Scientist: The target is an alpha/beta hydrolase family protein: MADAVVIPGGAFGPAAGLLMYVSLVAERRGVTIHRHSWSQDRPNPFEPAVEGWVRGELTPLLDEVGGTPLLIGKSYGTNAALLAAERCLPAVWLTPLLTAPWVVAALGGATAPFLLVGGTADNLWDGKAARRLSPYVLEVDGANHGMVTPGPLTDSIAVLGQMVVAMEEFLDAIG
The starting design is a 64-residue minibinder: ATEEEIKALIAFIESFIEDMSEFRSAIESSGGNIAKNPEYYEAKLEDLKNEGELLASLAKELLK

Predicted starting complex, target first:
Amino acid sequence: MADAVVIPGGAFGPAAGLLMYVSLVAERRGVTIHRHSWSQDRPNPFEPAVEGWVRGELTPLLDEVGGTPLLIGKSYGTNAALLAAERCLPAVWLTPLLTAPWVVAALGGATAPFLLVGGTADNLWDGKAARRLSPYVLEVDGANHGMVTPGPLTDSIAVLGQMVVAMEEFLDAIG
Amino acid sequence: ATEEEIKALIAFIESFIEDMSEFRSAIESSGGNIAKNPEYYEAKLEDLKNEGELLASLAKELLK
Repeated sequence: MADAVVIPGGAFGPAAGLLMYVSLVAERRGVTIHRHSWSQDRPNPFEPAVEGWVRGELTPLLDEVGGTPLLIGKSYGTNAALLAAERCLPAVWLTPLLTAPWVVAALGGATAPFLLVGGTADNLWDGKAARRLSPYVLEVDGANHGMVTPGPLTDSIAVLGQMVVAMEEFLDAIG
Repeated sequence: ATEEEIKALIAFIESFIEDMSEFRSAIESSGGNIAKNPEYYEAKLEDLKNEGELLASLAKELLK
């Protein structure tokens, strides 16, 4: 794969937070990173109409990039799962909204491979569903929706390391 | 605190701010009626509470 499209969750855009760590893995492998910034304030992530809005936001960029880019999304950005499935694009979904039935349905209809990353302390994560949906899953015990665990900072830094390793292994598997 | 520890804490803080932004958007789009979708709001609020508590603990660790 030559290109990736990074889809943010929130206010800091696609270059920040957890997305930075997994995007760097792809970038160091020579993947060209294209970052989307939402054009306006986002609609409610727990309404199915969000999928149409996300399609409208991302379609111009995806058409410009062409080919089969890797999608990398976090939280709100996982509402792009239907678009990925429709275009047969591989994907990485960080802290996906697995309590949203349309997200689960979109992932269930995907034929390209995808990685799911989440924590057992994340109330929007469903580990049983994740393992049913993909052979590529990193579930981190005790990690919340920010992928932070109880205890010292070094334990949470180790989670970032696990995410990097899972991303490396995923890219190796699909490469 | 090491450069790596500072960068990691910043990344975790950015994730929390993103999650707050998502919650704000959900409230705004609800028309102010949070009770309409109690399961989503309850789950998101509990996640935000846990994120804030753990981040406070991590920040205190580095302020010493």
Where do they meet?

Colleague: All structures and binding effects here are computed, not measured. The binder's two helices lie across several target loops. Binder Phe12 sits against a hydrophobic patch around target Val148 and Leu160. Binder Glu18, Asp19 and Glu22 make polar contacts with target Gly10, Lys74 and Ser75, respectively, while the second helix passes target Asn123 and His145.

Scientist: Call the best design so far the baseline. Does the binder variant p.Glu18Lys+p.Lys44Arg outperform it?

Colleague: No, it is predicted to underperform badly, with no reliable placement. Binder Glu18 hydrogen-bonds to the target Gly10 backbone, whereas binder Lys44 only grazes the surface. Reversing the charge at 18 is the likelier cause, though neither swap is isolated.

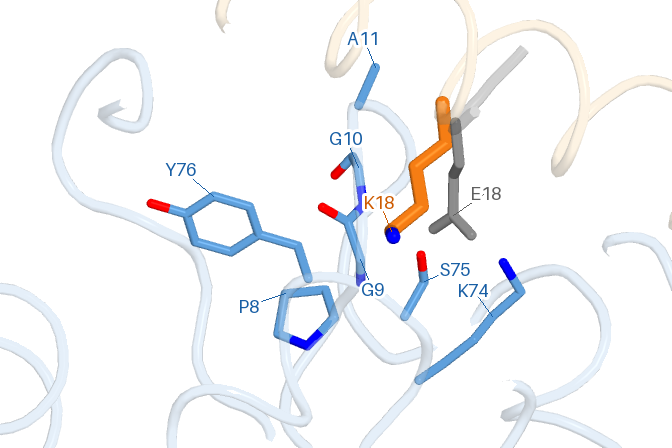
The p.Glu18Lys swap, overlaid on the earlier pose, with the old side chain gray, the new orange, and target residues including Gly10 and Lys74 blue. These views use one predicted model apiece and draw its polar contacts as dashes; the discussion ignores those that don't recur across predictions.

Scientist: Tell me plainly whether p.Ser15Thr+p.Glu18Asp helps or harms binding.

Colleague: It helps in the prediction and becomes the baseline. Binder Thr15 rests against target Leu18 and Gly146, which serine only brushes. The shorter Asp18 hydrogen-bonds to the backbone of target Phe12 as well as Gly10. Either threonine's extra methyl or a better-placed carboxylate could be responsible.

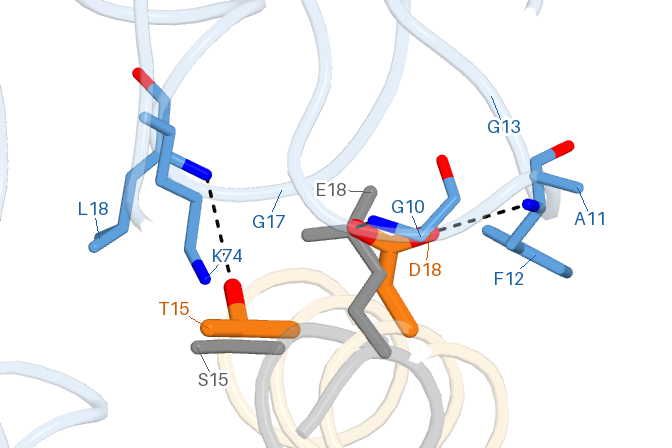
The p.Ser15Thr+p.Glu18Asp swaps beside target Gly10, Phe12 and Leu18.

Scientist: If the baseline acquires p.Phe12Val, which way does binding move?

Colleague: Sharply downward, the prediction says, leaving no trustworthy complex. Binder Phe12, on the first helix, touches target Val148, Leu153, Ser156 and Leu160. Valine is probably too small to span that patch.

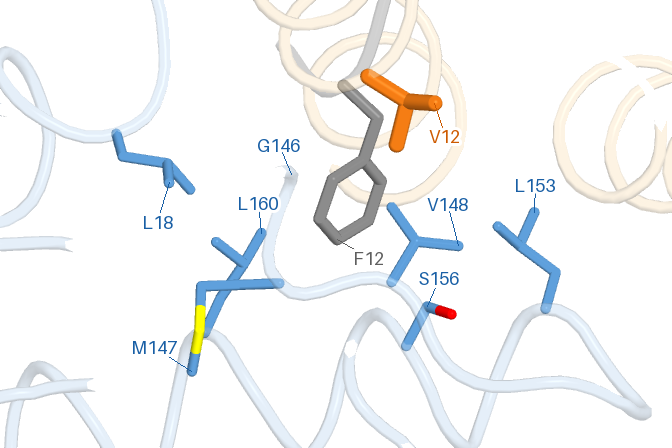
The p.Phe12Val swap among target Val148, Leu153, Ser156 and Leu160.

Scientist: Could p.Asp47Thr+p.Glu61Leu boost binding?

Colleague: No, predicted binding falls steeply, and the placement is uncertain. On the binder's second helix, Asp47 hydrogen-bonds to target Asn123, and Glu61 to the target Leu153 backbone. Leucine's side chain cannot hydrogen-bond, and branched threonine may fit poorly, so either could matter.

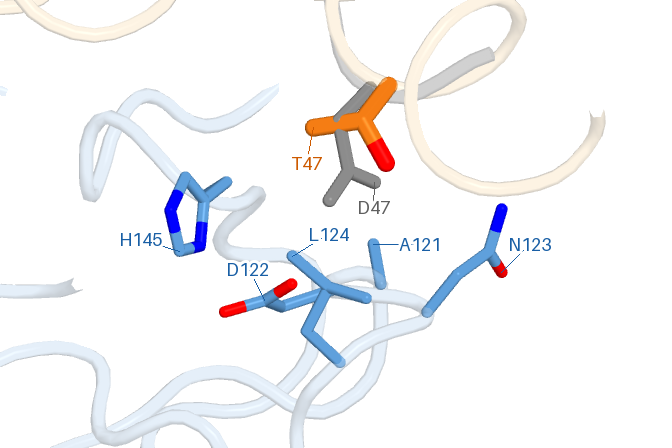
The p.Asp47Thr swap near target Asp122, Asn123 and His145.

Scientist: Does p.Asp18Gln+p.Glu61Arg outperform the baseline?

Colleague: No, it is predicted to underperform. Binder Gln18 still touches target Gly10 and Phe12, and binder Arg61 still touches target Pro152, but both positions lose their hydrogen bonds to the target backbone. That suggests contact alone cannot replace a well-placed carboxylate.

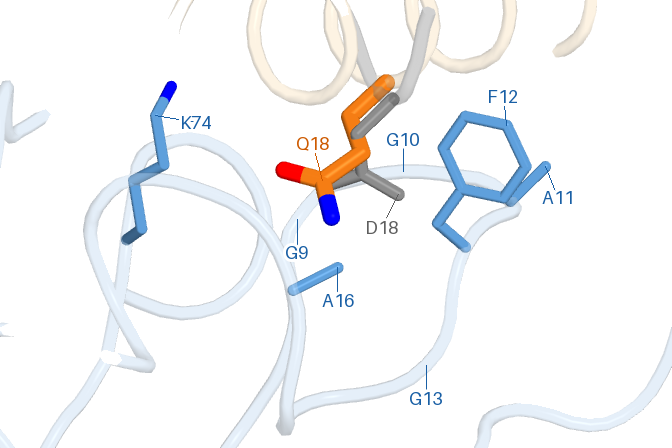
The p.Asp18Gln swap beside target Gly10, Phe12 and Gly13.

Scientist: Does p.Phe12Met+p.Tyr40Arg help or harm?

Colleague: It harms predicted binding greatly, and no dependable arrangement emerges. The binder gives up two rings: Phe12 on the hydrophobic patch, and Tyr40 against target Pro45 and Phe46. Flexible replacements may cover those surfaces poorly.

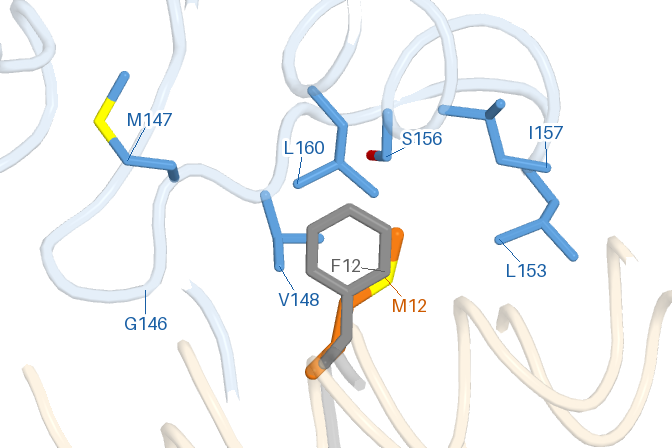
The p.Phe12Met swap near target Val148, Ser156 and Leu160.

Scientist: Suppose the baseline gains p.Glu22Trp+p.Asn37Ser. Where does binding go?

Colleague: Downward, by prediction. Binder Trp22 reaches target Pro45, Phe46 and Leu124 and still bonds to Ser75, but lacks glutamate's hydrogen bond to the target Tyr76 backbone. Binder loop position 37 stays peripheral. Perhaps the added bulk cannot repay the lost bond.

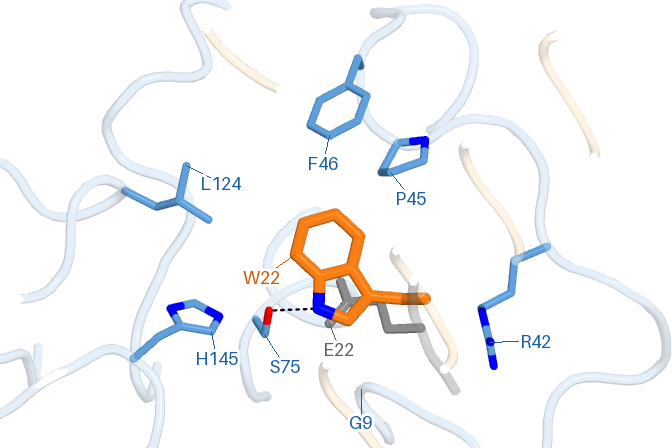
The p.Glu22Trp swap among target Pro45, Phe46, Ser75 and Leu124.

Scientist: Could p.Phe12His+p.Ser25Gln strengthen binding?

Colleague: No, modelled binding is much weaker. Binder His12 bonds to the target Gly146 backbone but loses touch with target Leu153 and Ser156. Binder Gln25 shifts serine's hydrogen bond with target Arg42 onto that residue's backbone. I suspect the polar ring suits the hydrophobic patch poorly, though both swaps may contribute.

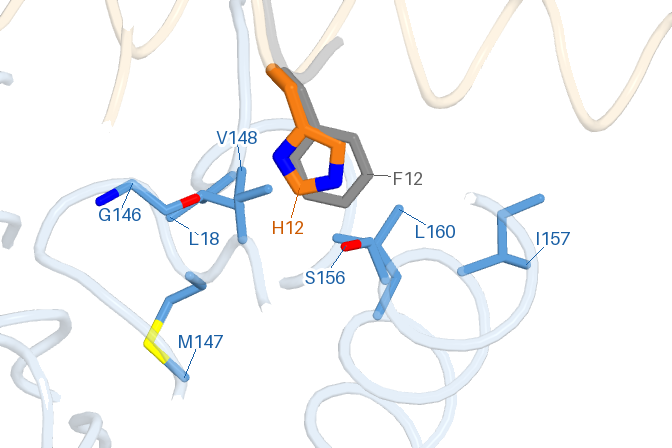
The p.Phe12His swap beside target Gly146, Val148 and Leu160.

Scientist: Does p.Ile17Val+p.Ser25Thr beat the baseline?

Colleague: No, they are predicted to perform alike, so the baseline stands. Binder Val17 still leans on target Phe12, and binder Thr25 still bonds to target Arg42. These conservative swaps apparently preserve both jobs.

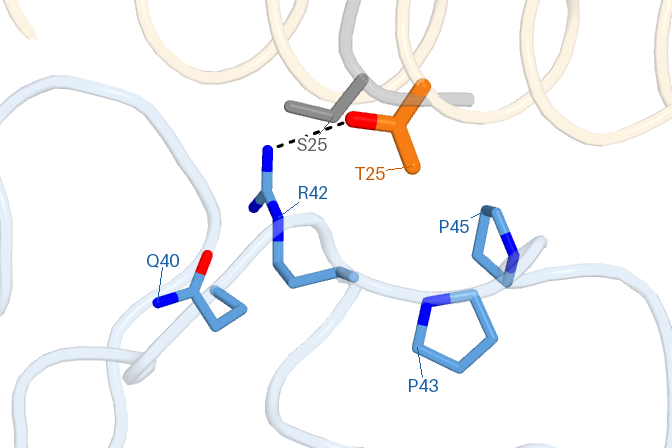
The p.Ser25Thr swap near target Arg42 and Pro43.

Scientist: Plainly, does p.Ala11Asn+p.Asp19Tyr help or harm?

Colleague: It harms severely in the prediction, giving no convincing complex. Binder Ala11 lies against target Gly17, and binder Asp19 forms a salt bridge with target Lys74. Tyrosine removes that charge and adds bulk, a plausible cause, although asparagine may also fit badly.

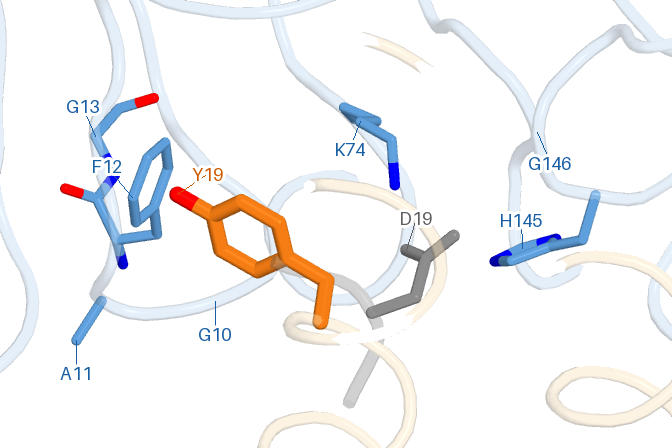
The p.Asp19Tyr swap, overlaid on the earlier pose, near target Lys74 and His145.

Scientist: With p.Phe12Leu, which direction would binding move?

Colleague: Far downward, as modelled, with no settled placement. Leucine is hydrophobic and larger than valine, yet also fails to replace binder Phe12. The patch around target Val148 and Leu160 seems to need a broad, flat ring.

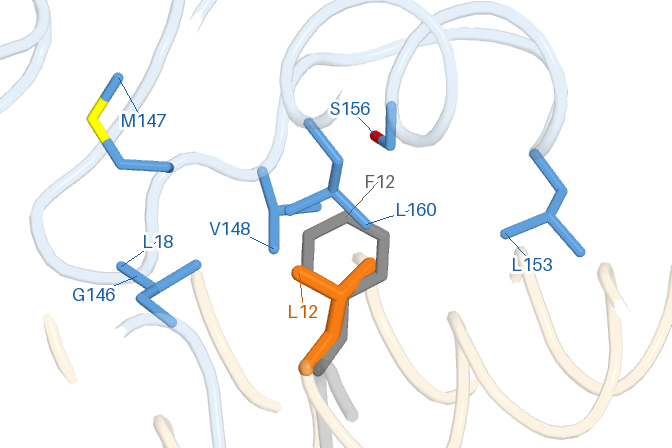
The p.Phe12Leu swap among target Val148, Leu153 and Leu160.

Scientist: Could p.Asp47Asn boost binding?

Colleague: Yes, predicted binding improves, and this becomes the baseline. Binder Asp47 sits near the likewise negative target Asp122. Asparagine, similar in shape but neutral, hydrogen-bonds to it while keeping the contacts with target Asn123 and His145. Trading repulsion for a bond probably explains the gain.

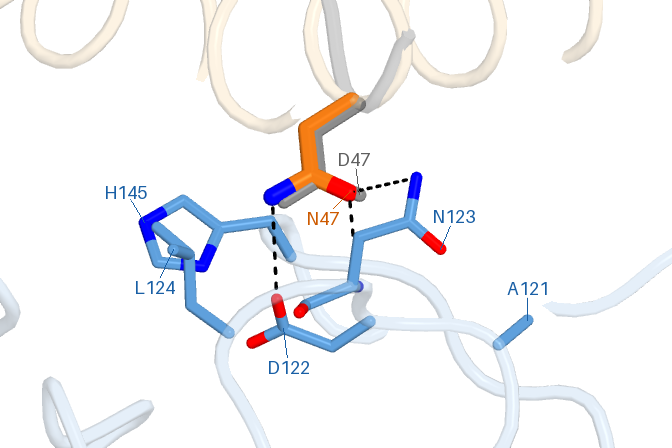
The p.Asp47Asn swap beside target Asp122, Asn123 and His145.

Scientist: Does p.Ala11Val+p.Tyr41Phe outperform that baseline?

Colleague: Yes, it is predicted to, and both swaps carry forward. Binder Val11 keeps target Gly17 and exchanges target Tyr21 for Leu18. Binder Phe41 loses tyrosine's hydrogen bond to target Asn44, while binder Ala43 settles against target Asn123 and Leu124. Better nonpolar packing may outweigh that loss, but neither swap earns sole credit.

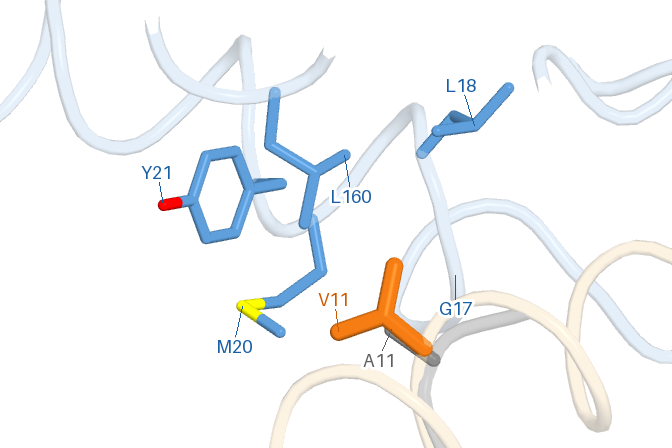
The p.Ala11Val swap near target Gly17, Leu18 and Tyr21.

Scientist: Tell me whether p.Ile17Lys helps or harms.

Colleague: Neither, really, in the prediction, so isoleucine stays. Both side chains lie against target Phe12, and lysine's hydrocarbon stretch probably supplies comparable contact.

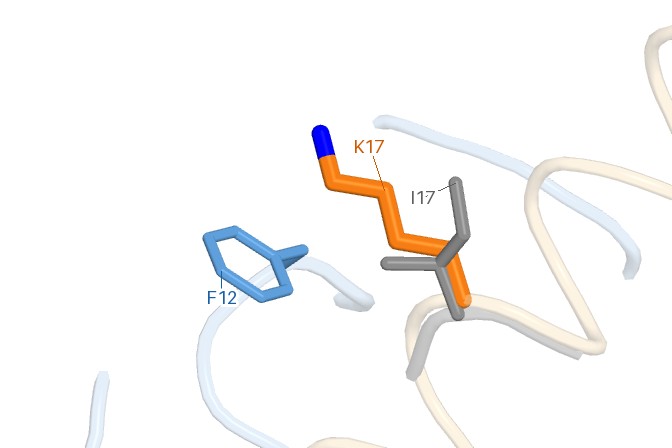
The p.Ile17Lys swap beside target Phe12.

Scientist: If the baseline takes on p.Glu51Gln, where does binding move?

Colleague: Probably nowhere; the prediction stays flat and the swap is set aside. Binder Gln51 touches target His145 and Gly146 just as glutamate does, suggesting the charge is dispensable.

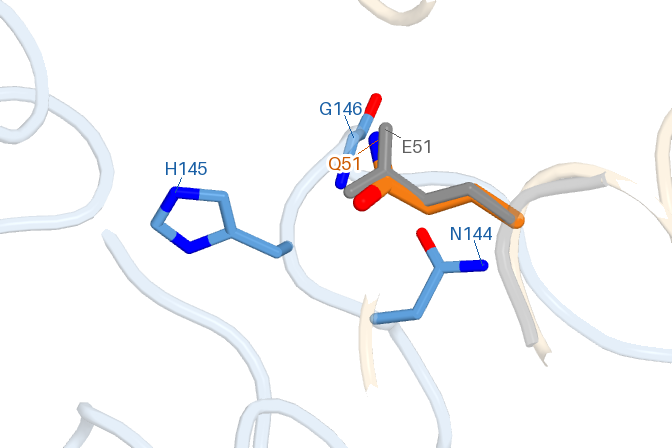
The p.Glu51Gln swap near target His145 and Gly146.

Scientist: Could p.Ser29Ala+p.Lys44Met raise affinity?

Colleague: No, predicted affinity stays level, and the baseline holds. Binder Ala29 loses serine's hydrogen bonds to the backbone of target Arg42 and Asn44. Binder Met44 meets target His145, whereas lysine only skims the target. The loss and gain may cancel.

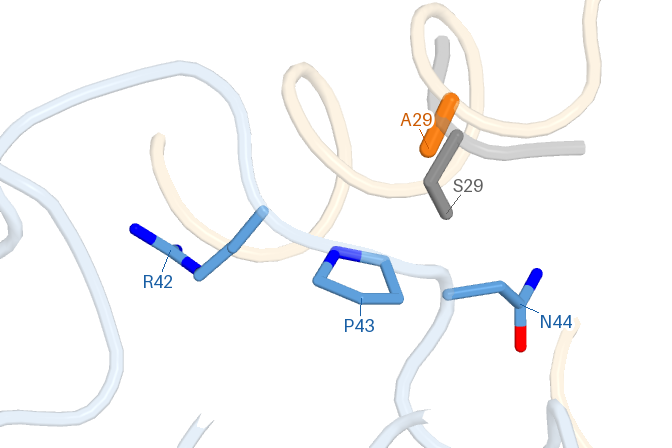
The p.Ser29Ala swap beside target Arg42, Pro43 and Asn44.

Scientist: Does p.Thr15Asp+p.Asn50Ser outperform the baseline?

Colleague: No, its computed binding is far worse. Binder Asp15 loses threonine's bond to the target Leu18 backbone and forms a salt bridge with target Lys74, which binder Asp19 gives up. Binder Ser50 keeps the bond to target Asn144. The new acid may be disrupting a better pairing.

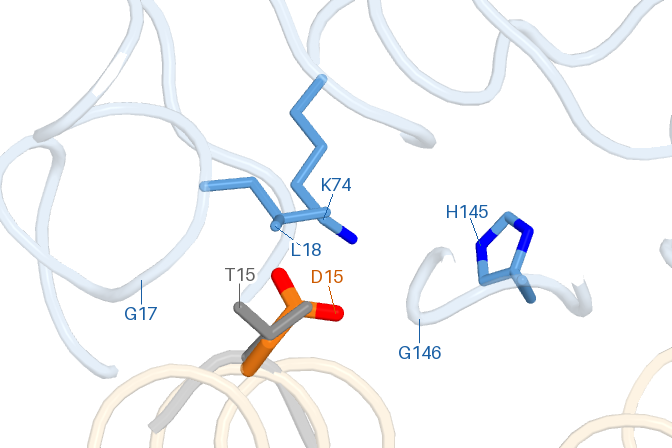
The p.Thr15Asp swap near target Leu18 and Lys74.

Scientist: Is p.Leu58Phe a help or a harm?

Colleague: Neither, as predicted, so leucine stays. Binder Leu58 touches target Leu153, and phenylalanine also reaches target Val148 and Ser156. The contacts don't explain why that brings no benefit.

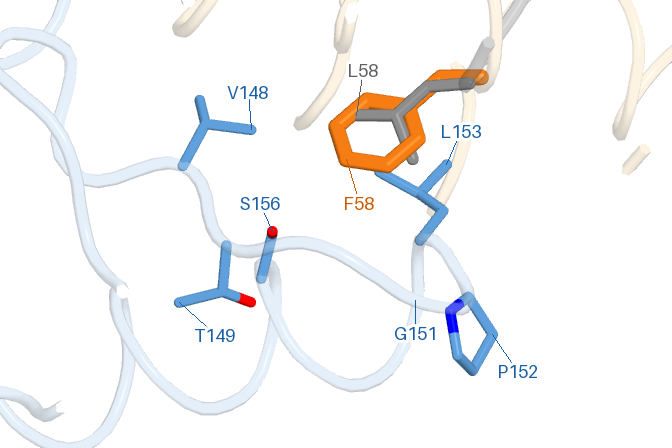
The p.Leu58Phe swap among target Val148, Leu153 and Ser156.

Scientist: If the baseline acquires p.Lys44Met+p.Glu51Gln, which way does binding go?

Colleague: Upward, by prediction, and both swaps are kept. Binder Met44 and Asp19 gain contact with target His145, while binder Gln51 retains target His145 and Gly146. Gln51 alone is flat, as is Met44 with Ala29, so the benefit may depend on neutralizing both positions around that histidine.

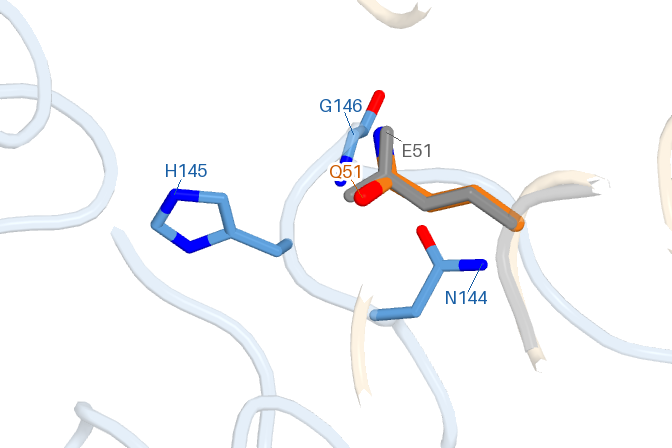
The p.Glu51Gln swap beside target Asn144, His145 and Gly146.

Scientist: Which design is best overall?

Colleague: The one carrying p.Ala11Val+p.Ser15Thr+p.Glu18Asp+p.Tyr41Phe+p.Lys44Met+p.Asp47Asn+p.Glu51Gln. It is predicted to bind far better than the start, with a confidently modelled interface: ATEEEIKALIVFIETFIDDMSEFRSAIESSGGNIAKNPEYFEAMLENLKNQGELLASLAKELLK

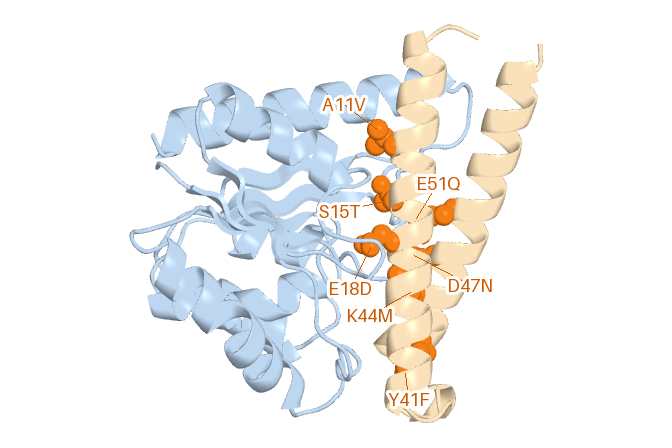
The final complex, target pale blue and binder pale orange, with side chains that differ from the start as orange spheres.

Scientist: What does this target want from a binder?

Colleague: The predictions favor phenylalanine at binder position 12, against target Val148, Ser156 and Leu160; every variant replacing it fares far worse. They favor a short acid at binder 18 for the target's Gly9 to Gly13 backbone, binder Asp19 for target Lys74, and binder Glu22 for target Ser75 and Tyr76. Binder Val11 and Thr15 suit target Leu18, though these preferences, apart from position 12, rest on paired swaps.

On the second helix, they favor neutral binder residues: Asn47 beside target Asp122, and Met44 together with Gln51 around target His145. Binder Tyr40 and Glu61 look worth keeping, while positions 17, 25, 29 and 58 tolerate some change. They weigh against an acid at 47 and, less certainly, against lysine or glutamine at 18, a competing acid at 15, and bulky rings at 19 or 22.